# Nanobody substitutions against L-rhamnose mutarotase

The target is L-rhamnose mutarotase from a Phycisphaerae bacterium.

Target sequence: MTSNAAKPVYGTTNPTPGQVEASGVKRMGSVFALDPEHEQLYRDLHANAWPGIVEQLHKSNIRNFSIFITELAGRKYVVSYYEYIGSDFEADQQAMAEDPETHRWWQALGPCEMPGIDCGEMDPVFLME

Starting nanobody, numbered sequentially along the chain: EVQLQASGGGLVQAGGSLRLSCAASGRLTSNSVVAWFRQAPGKEREFVTAIHWSKDSTSYTDSVKGRFTISRDNAKNTVYLEMNSLKPEDTAVYYCATSEYLGSRFWRYAALYDYWGQGTQVTVSS

All structures and binding changes here are computed predictions rather than experimental observations.

## CDR3 along the target's helices and loop

The first mutant, S99W + Y101P, comes out far behind the starting template in the prediction. In the template, binder S99 hydrogen-bonds to target Q107, and Y101 rests against target Q107 and P111. The mutant cannot be placed on the target with confidence. A bulky tryptophan or a backbone-restricting proline may distort CDR3, but their effects cannot be separated.

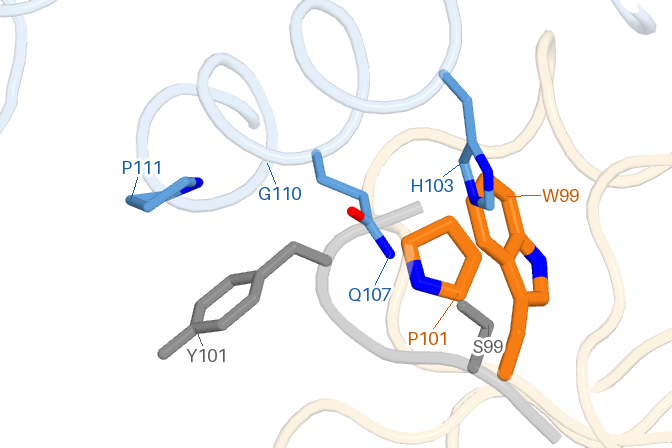
S99W + Y101P near target H103, Q107, G110 and P111, with old side chains in gray, new ones in orange and target residues in blue. These views use one predicted model apiece and draw its polar contacts as dashes; the text counts only contacts that most of the models share.

With Y101A + L102V, computed binding goes up. Alanine only grazes target Q107 and G110, while V102 settles against Q107, which leucine hardly reached. Binder Y109 adds contact with target Q94, and binder R105 loses its salt bridge to target E113. Smaller side chains may let the loop seat better, though neither substitution is tested alone. This mutant becomes the template.

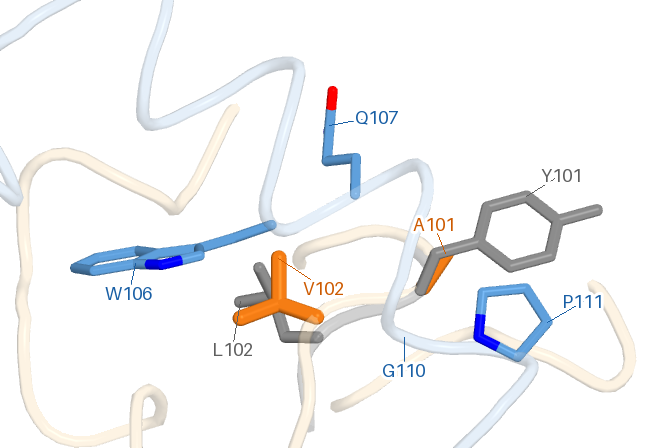
Y101A + L102V beside target W106, Q107, G110 and P111.

A101M + S104D is predicted to diminish binding sharply. Methionine merely brushes target G110 despite its length. Binder S104 hydrogen-bonds to target E113 and D118, whereas aspartate loses those bonds and brings a negative charge close to D118. Repulsion is a plausible cause, and a hydrogen bond gained between binder D114 and target Q107 does not rescue the pair.

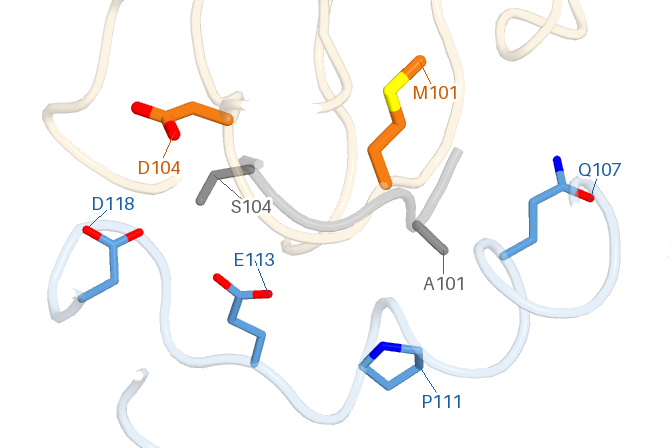
A101M + S104D with target Q107, P111, E113 and D118.

S104R leaves computed binding about level, so serine stays. Arginine trades serine's hydrogen bonds for a salt bridge with target D118, and binder R105 regains its bridge to target E113. Positive charge complements this acidic loop, but the new ion pairs may only repay the bonds given up.

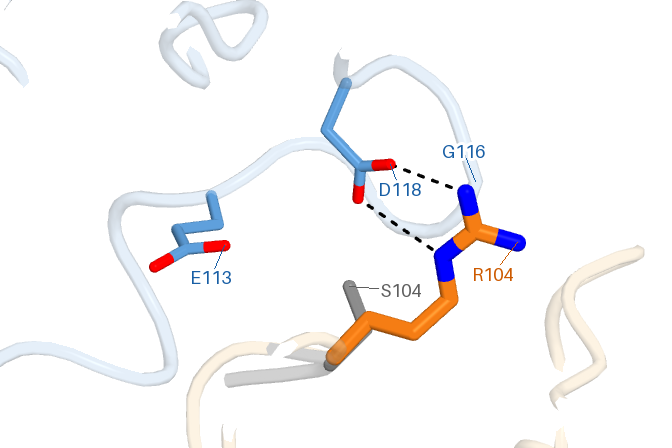
S104R next to target E113, G116 and D118.

## CDR3 around target Q93, A97 and W106

V102K + Y109H is much less likely to bind, by the model. The template's V102 lies against target Q107, and its Y109 covers target Q93, Q94 and A97. No reliable arrangement emerges for the mutant, so its contacts are unknown. Adding a charge at one site and shrinking the ring at the other may disturb both patches.

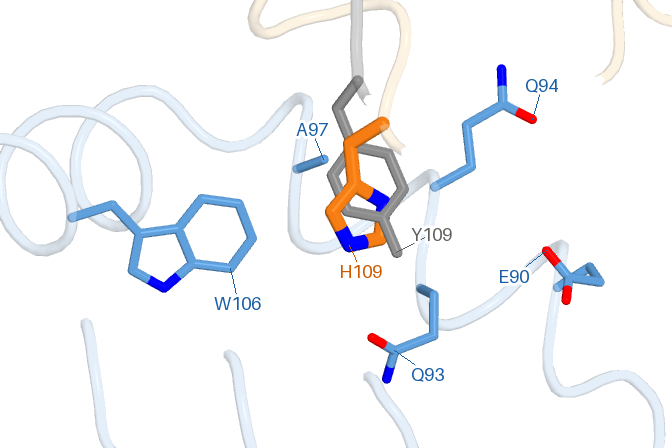
Y109H facing target E90, Q93, Q94, A97 and W106.

Computed binding goes down with A101K + Y109W. Lysine reaches target Q107, and tryptophan keeps tyrosine's partners while adding target W106. The contacts look richer and do not explain the loss. The template retains A101 and Y109.

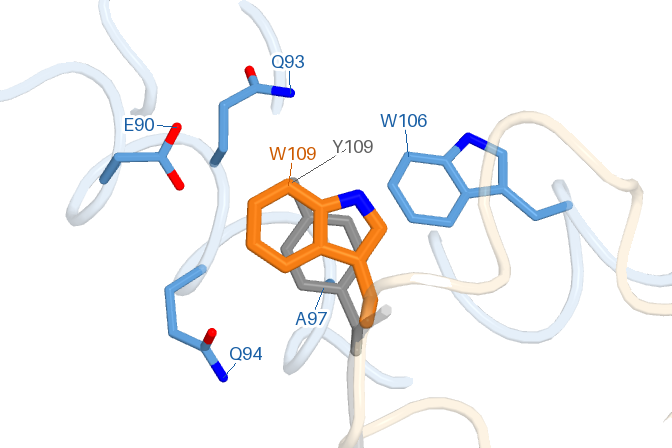
Y109W among target E90, Q93, Q94, A97 and W106.

F106N comes out ahead in the prediction and is carried forward. Both phenylalanine and asparagine lie against target W106, so this contact does not require an aromatic binder residue. Elsewhere, binder D56 in CDR2 gains a backbone-to-backbone hydrogen bond with target G116. The smaller, polar side chain may allow the nanobody to settle differently.

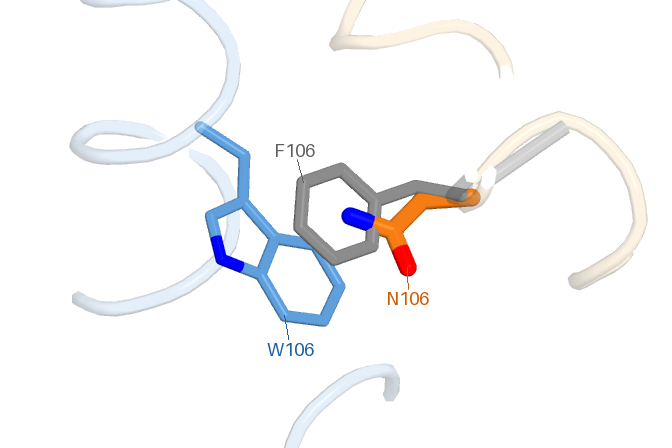
Binder F106N against target W106.

S104Y + N106F falls behind the new template in the prediction. Tyrosine keeps the backbone hydrogen bond to target E113 and leans on target P115 and G116, but loses serine's other bond to E113. Phenylalanine still meets target W106. Binder R105 gains contacts with target F32 and E113, while the bond from binder D56 to target G116 disappears. Undoing F106N could account for the decline, which leaves tyrosine's share uncertain.

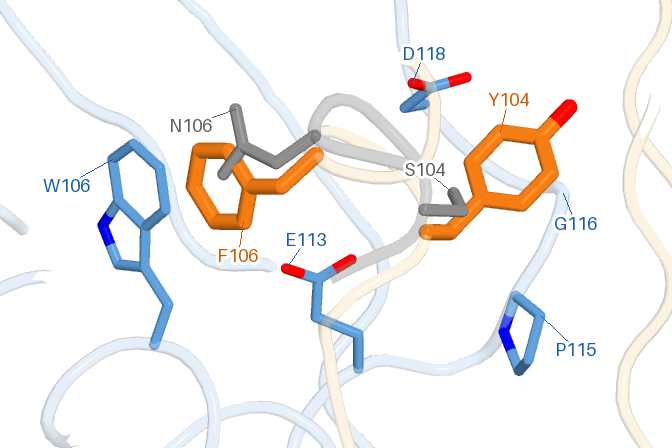
S104Y + N106F with target W106, E113, P115, G116 and D118.

## The CDR loops around target H103, P115 and E90

S57G + L112V is predicted to boost binding and becomes the template. Glycine in CDR2, like serine, only skims target P115. Valine in CDR3 keeps leucine's backbone hydrogen bond to target H103 and its contacts with H103 and W106, but no longer reaches target A97. Binder H52 now meets target P115, and binder K55 gains a salt bridge to target D35 and a hydrogen bond to the target's P111 backbone. These CDR2 gains may outweigh the losses, which include binder D56's bond to target G116. Either substitution could be responsible.

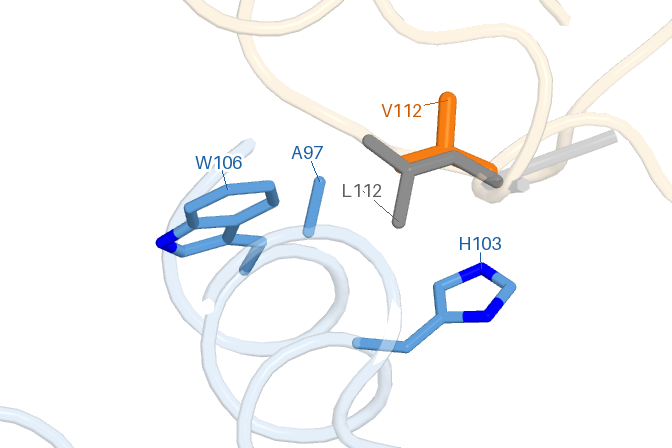
L112V beside target A97, H103 and W106.

With V33I, the nanobody is more likely to bind, by the model, and isoleucine joins the template. Neither residue at this CDR1 position makes lasting contact with the target. Binder N31, K55 and E100 gain packing against target P111, M114 and Q107 respectively, while some CDR3 contacts lapse, including E100's backbone bond to target Q107. The extra methylene probably acts indirectly, by adjusting how the binder's loops sit together.

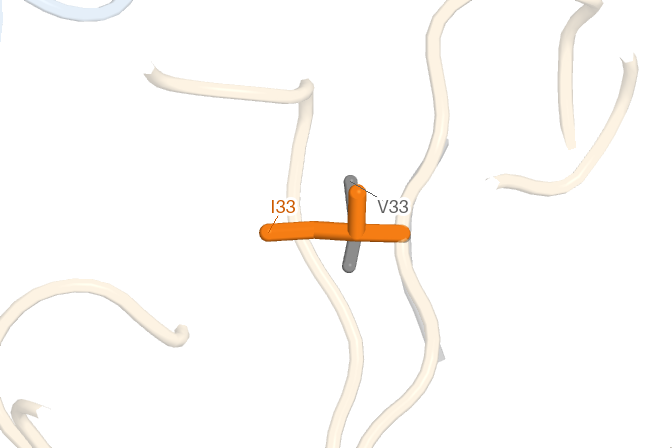
V33I, with no target residue near enough to be drawn.

S104V + R108H makes little difference to computed binding and is not kept. Valine preserves the backbone bond to target E113 but lacks serine's hydroxyl, and histidine gives up arginine's salt bridge to target E90. Binder D56 regains its backbone bond to target G116, which may offset those losses.

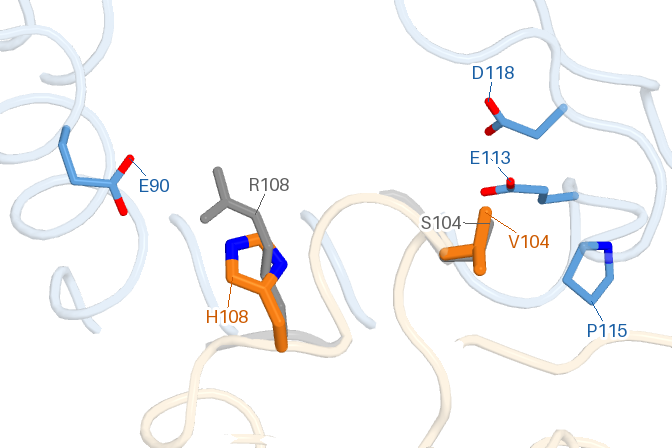
S104V + R108H with target E90, E113, P115 and D118.

G57N sends computed binding down. Glycine has only glancing contact with target P115 and G116, whereas asparagine presses on P115 and hydrogen-bonds to the G116 backbone. However, binder N31 and H52 lose their contacts with target P111 and P115, and binder K55 loses its bridge to target D35. A side chain at 57 seems to win local contact at its neighbors' expense.

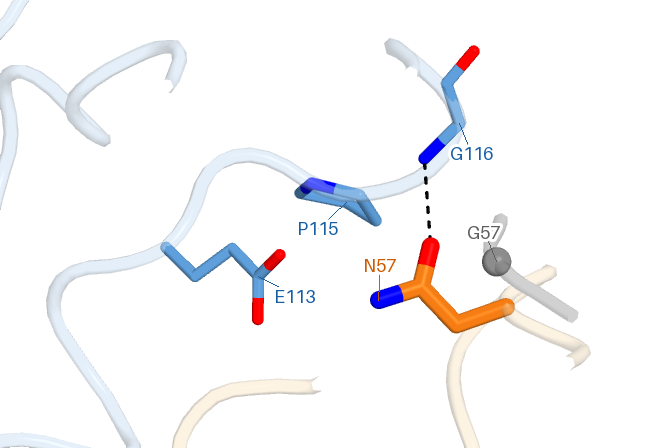
G57N near target E113, P115 and G116.

K55Y + N106V trails the template by a wide margin in the prediction. Binder K55 pairs with target D35, hydrogen-bonds to the target backbone at P111 and E113, and runs along target M114 and P115. Tyrosine retains only the P115 contact, while valine meets target W106 as asparagine does. New backbone bonds from binder E100 and A101 do not compensate. Losing lysine's charged tip is the likelier cause, although the pair does not isolate it.

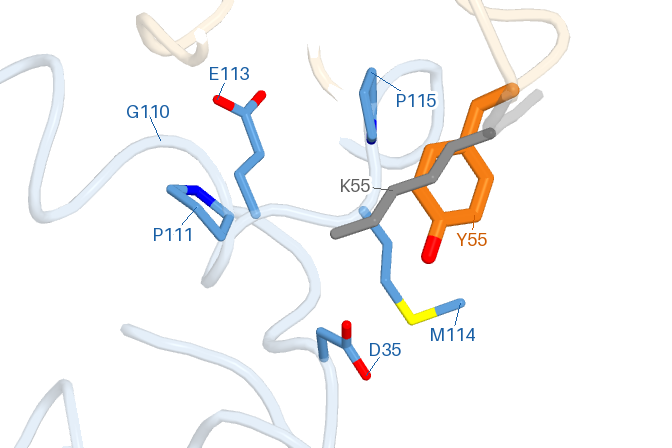
K55Y among target D35, P111, E113, M114 and P115.

G57I is less likely to bind, by the model. Isoleucine fits against target E113 and P115, but binder N31, H52 and K55 lose their packing against target P111, P115 and M114 respectively. A polar and a nonpolar replacement now behave alike, suggesting that size is the difficulty at 57. Glycine stays.

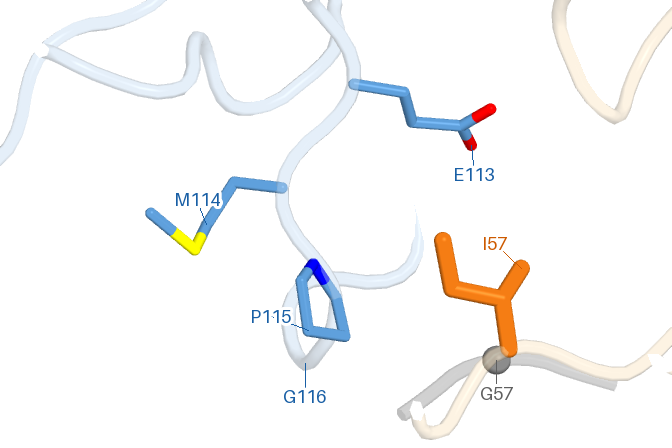
G57I beside target E113, M114, P115 and G116.

## CDR3 near target G110, Q94 and F32

A101Q + R108K is predicted to diminish binding. Where alanine makes only light contact, glutamine lies against target G110 and hydrogen-bonds to the target backbone at G110 and E113. Lysine keeps arginine's charge but scarcely reaches target E90, and binder N31 parts from target P111. Since an earlier mutant loses the E90 bridge at no clear net cost, bulk at 101 may contribute.

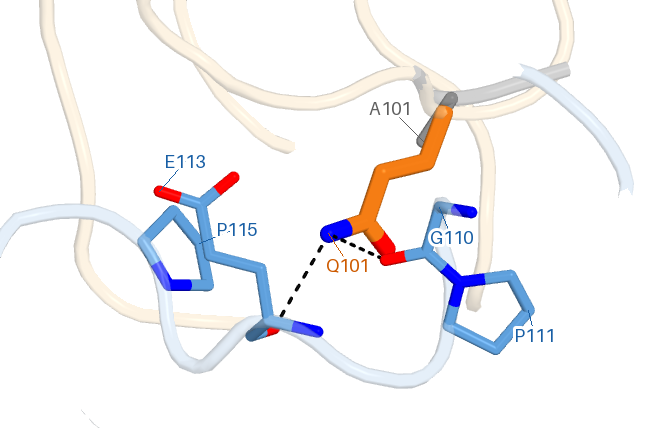
A101Q with target G110, P111, E113 and P115.

For N106Y + Y109R, computed binding drops. Tyrosine at 106 maintains contact with target W106. Arginine at 109 touches target Q93 and A97, hydrogen-bonds to Q94 and pairs with E90, while binder R108 loses its own bridge to E90. Binder S104 and R105 gain contacts on the target's loop, and binder K55 leaves target M114. The E90 bridge thus only changes hands, and the cost may lie in removing the ring at 109 or restoring one at 106.

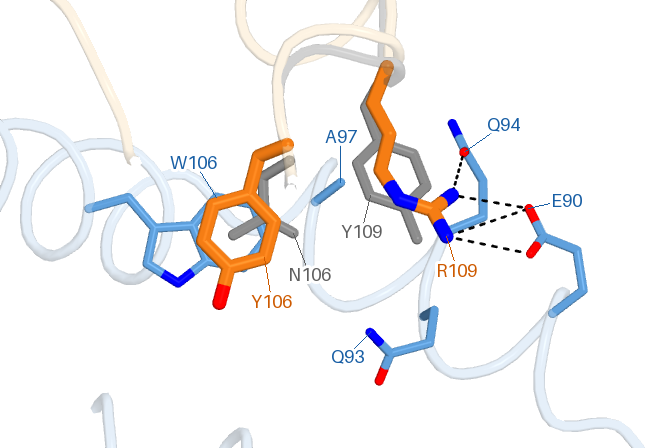
N106Y + Y109R near target E90, Q93, Q94, A97 and W106.

R105K roughly ties with the template in the prediction, and arginine is retained. Arginine only brushes target F32, and lysine has no persistent partner, so there appears to be little contact to lose.

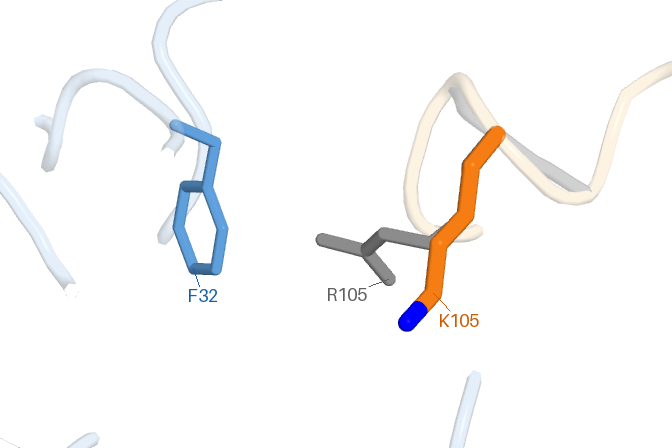
R105K next to target F32.

With A101H + S104W, computed binding goes down steeply. Histidine contacts target G110 and hydrogen-bonds to target E113, engaging more than alanine does. Tryptophan keeps only the backbone bond to E113 and spreads over target P115, G116 and D118, while binder K55 loses touch with target M114. The contacts alone do not explain so large a fall, but two rings replacing small residues may crowd this stretch.

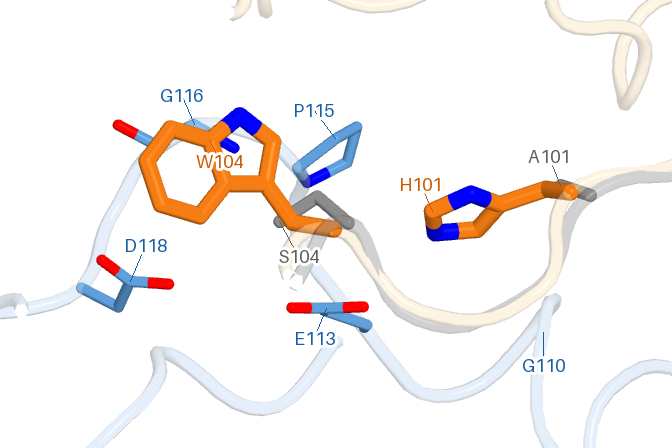
A101H + S104W with target G110, E113, P115, G116 and D118.

## The whole interface

The best design carries V33I + S57G + Y101A + L102V + F106N + L112V. It comes out far ahead of the starting nanobody in the prediction, with a confidently modelled interface.

Final sequence: EVQLQASGGGLVQAGGSLRLSCAASGRLTSNSIVAWFRQAPGKEREFVTAIHWSKDGTSYTDSVKGRFTISRDNAKNTVYLEMNSLKPEDTAVYYCATSEAVGSRNWRYAAVYDYWGQGTQVTVSS

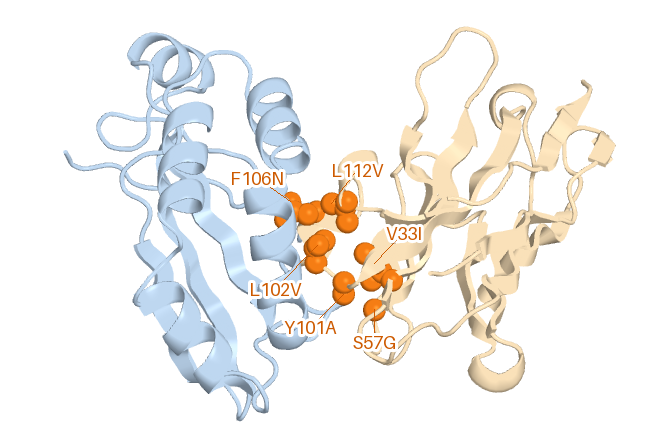
The final complex, with the target in pale blue, the binder in pale orange and side chains that differ from the start as orange spheres.

Along the target's P111 to P115 stretch, the predictions favor a lysine at binder position 55 that can reach both the target backbone and target D35, supported by binder N31, H52 and W107. Binder S104 hydrogen-bonds to target E113, and arginine serves about equally there. Away from direct contact, isoleucine is preferred to valine at binder position 33.

On the target's helices, the favored design sets a tyrosine at 109 across target Q93, Q94 and A97, and surrounds target W106 with the compact V102, N106 and V112. At 106, asparagine is preferred to phenylalanine. Binder E100 and D114 engage target Q107, A111 meets target E98, and R108 makes an apparently replaceable salt bridge to target E90.

The predictions also favor keeping the binder small at 57 and 101, with glycine and alanine. They argue against an acid or a large ring at 104 and against replacing K55 or Y109, though those cautions, like the preference at 101, rest on paired substitutions. Above all, they discourage adding bulk just to make contacts, since larger side chains here often touch more of the target while computed binding goes down.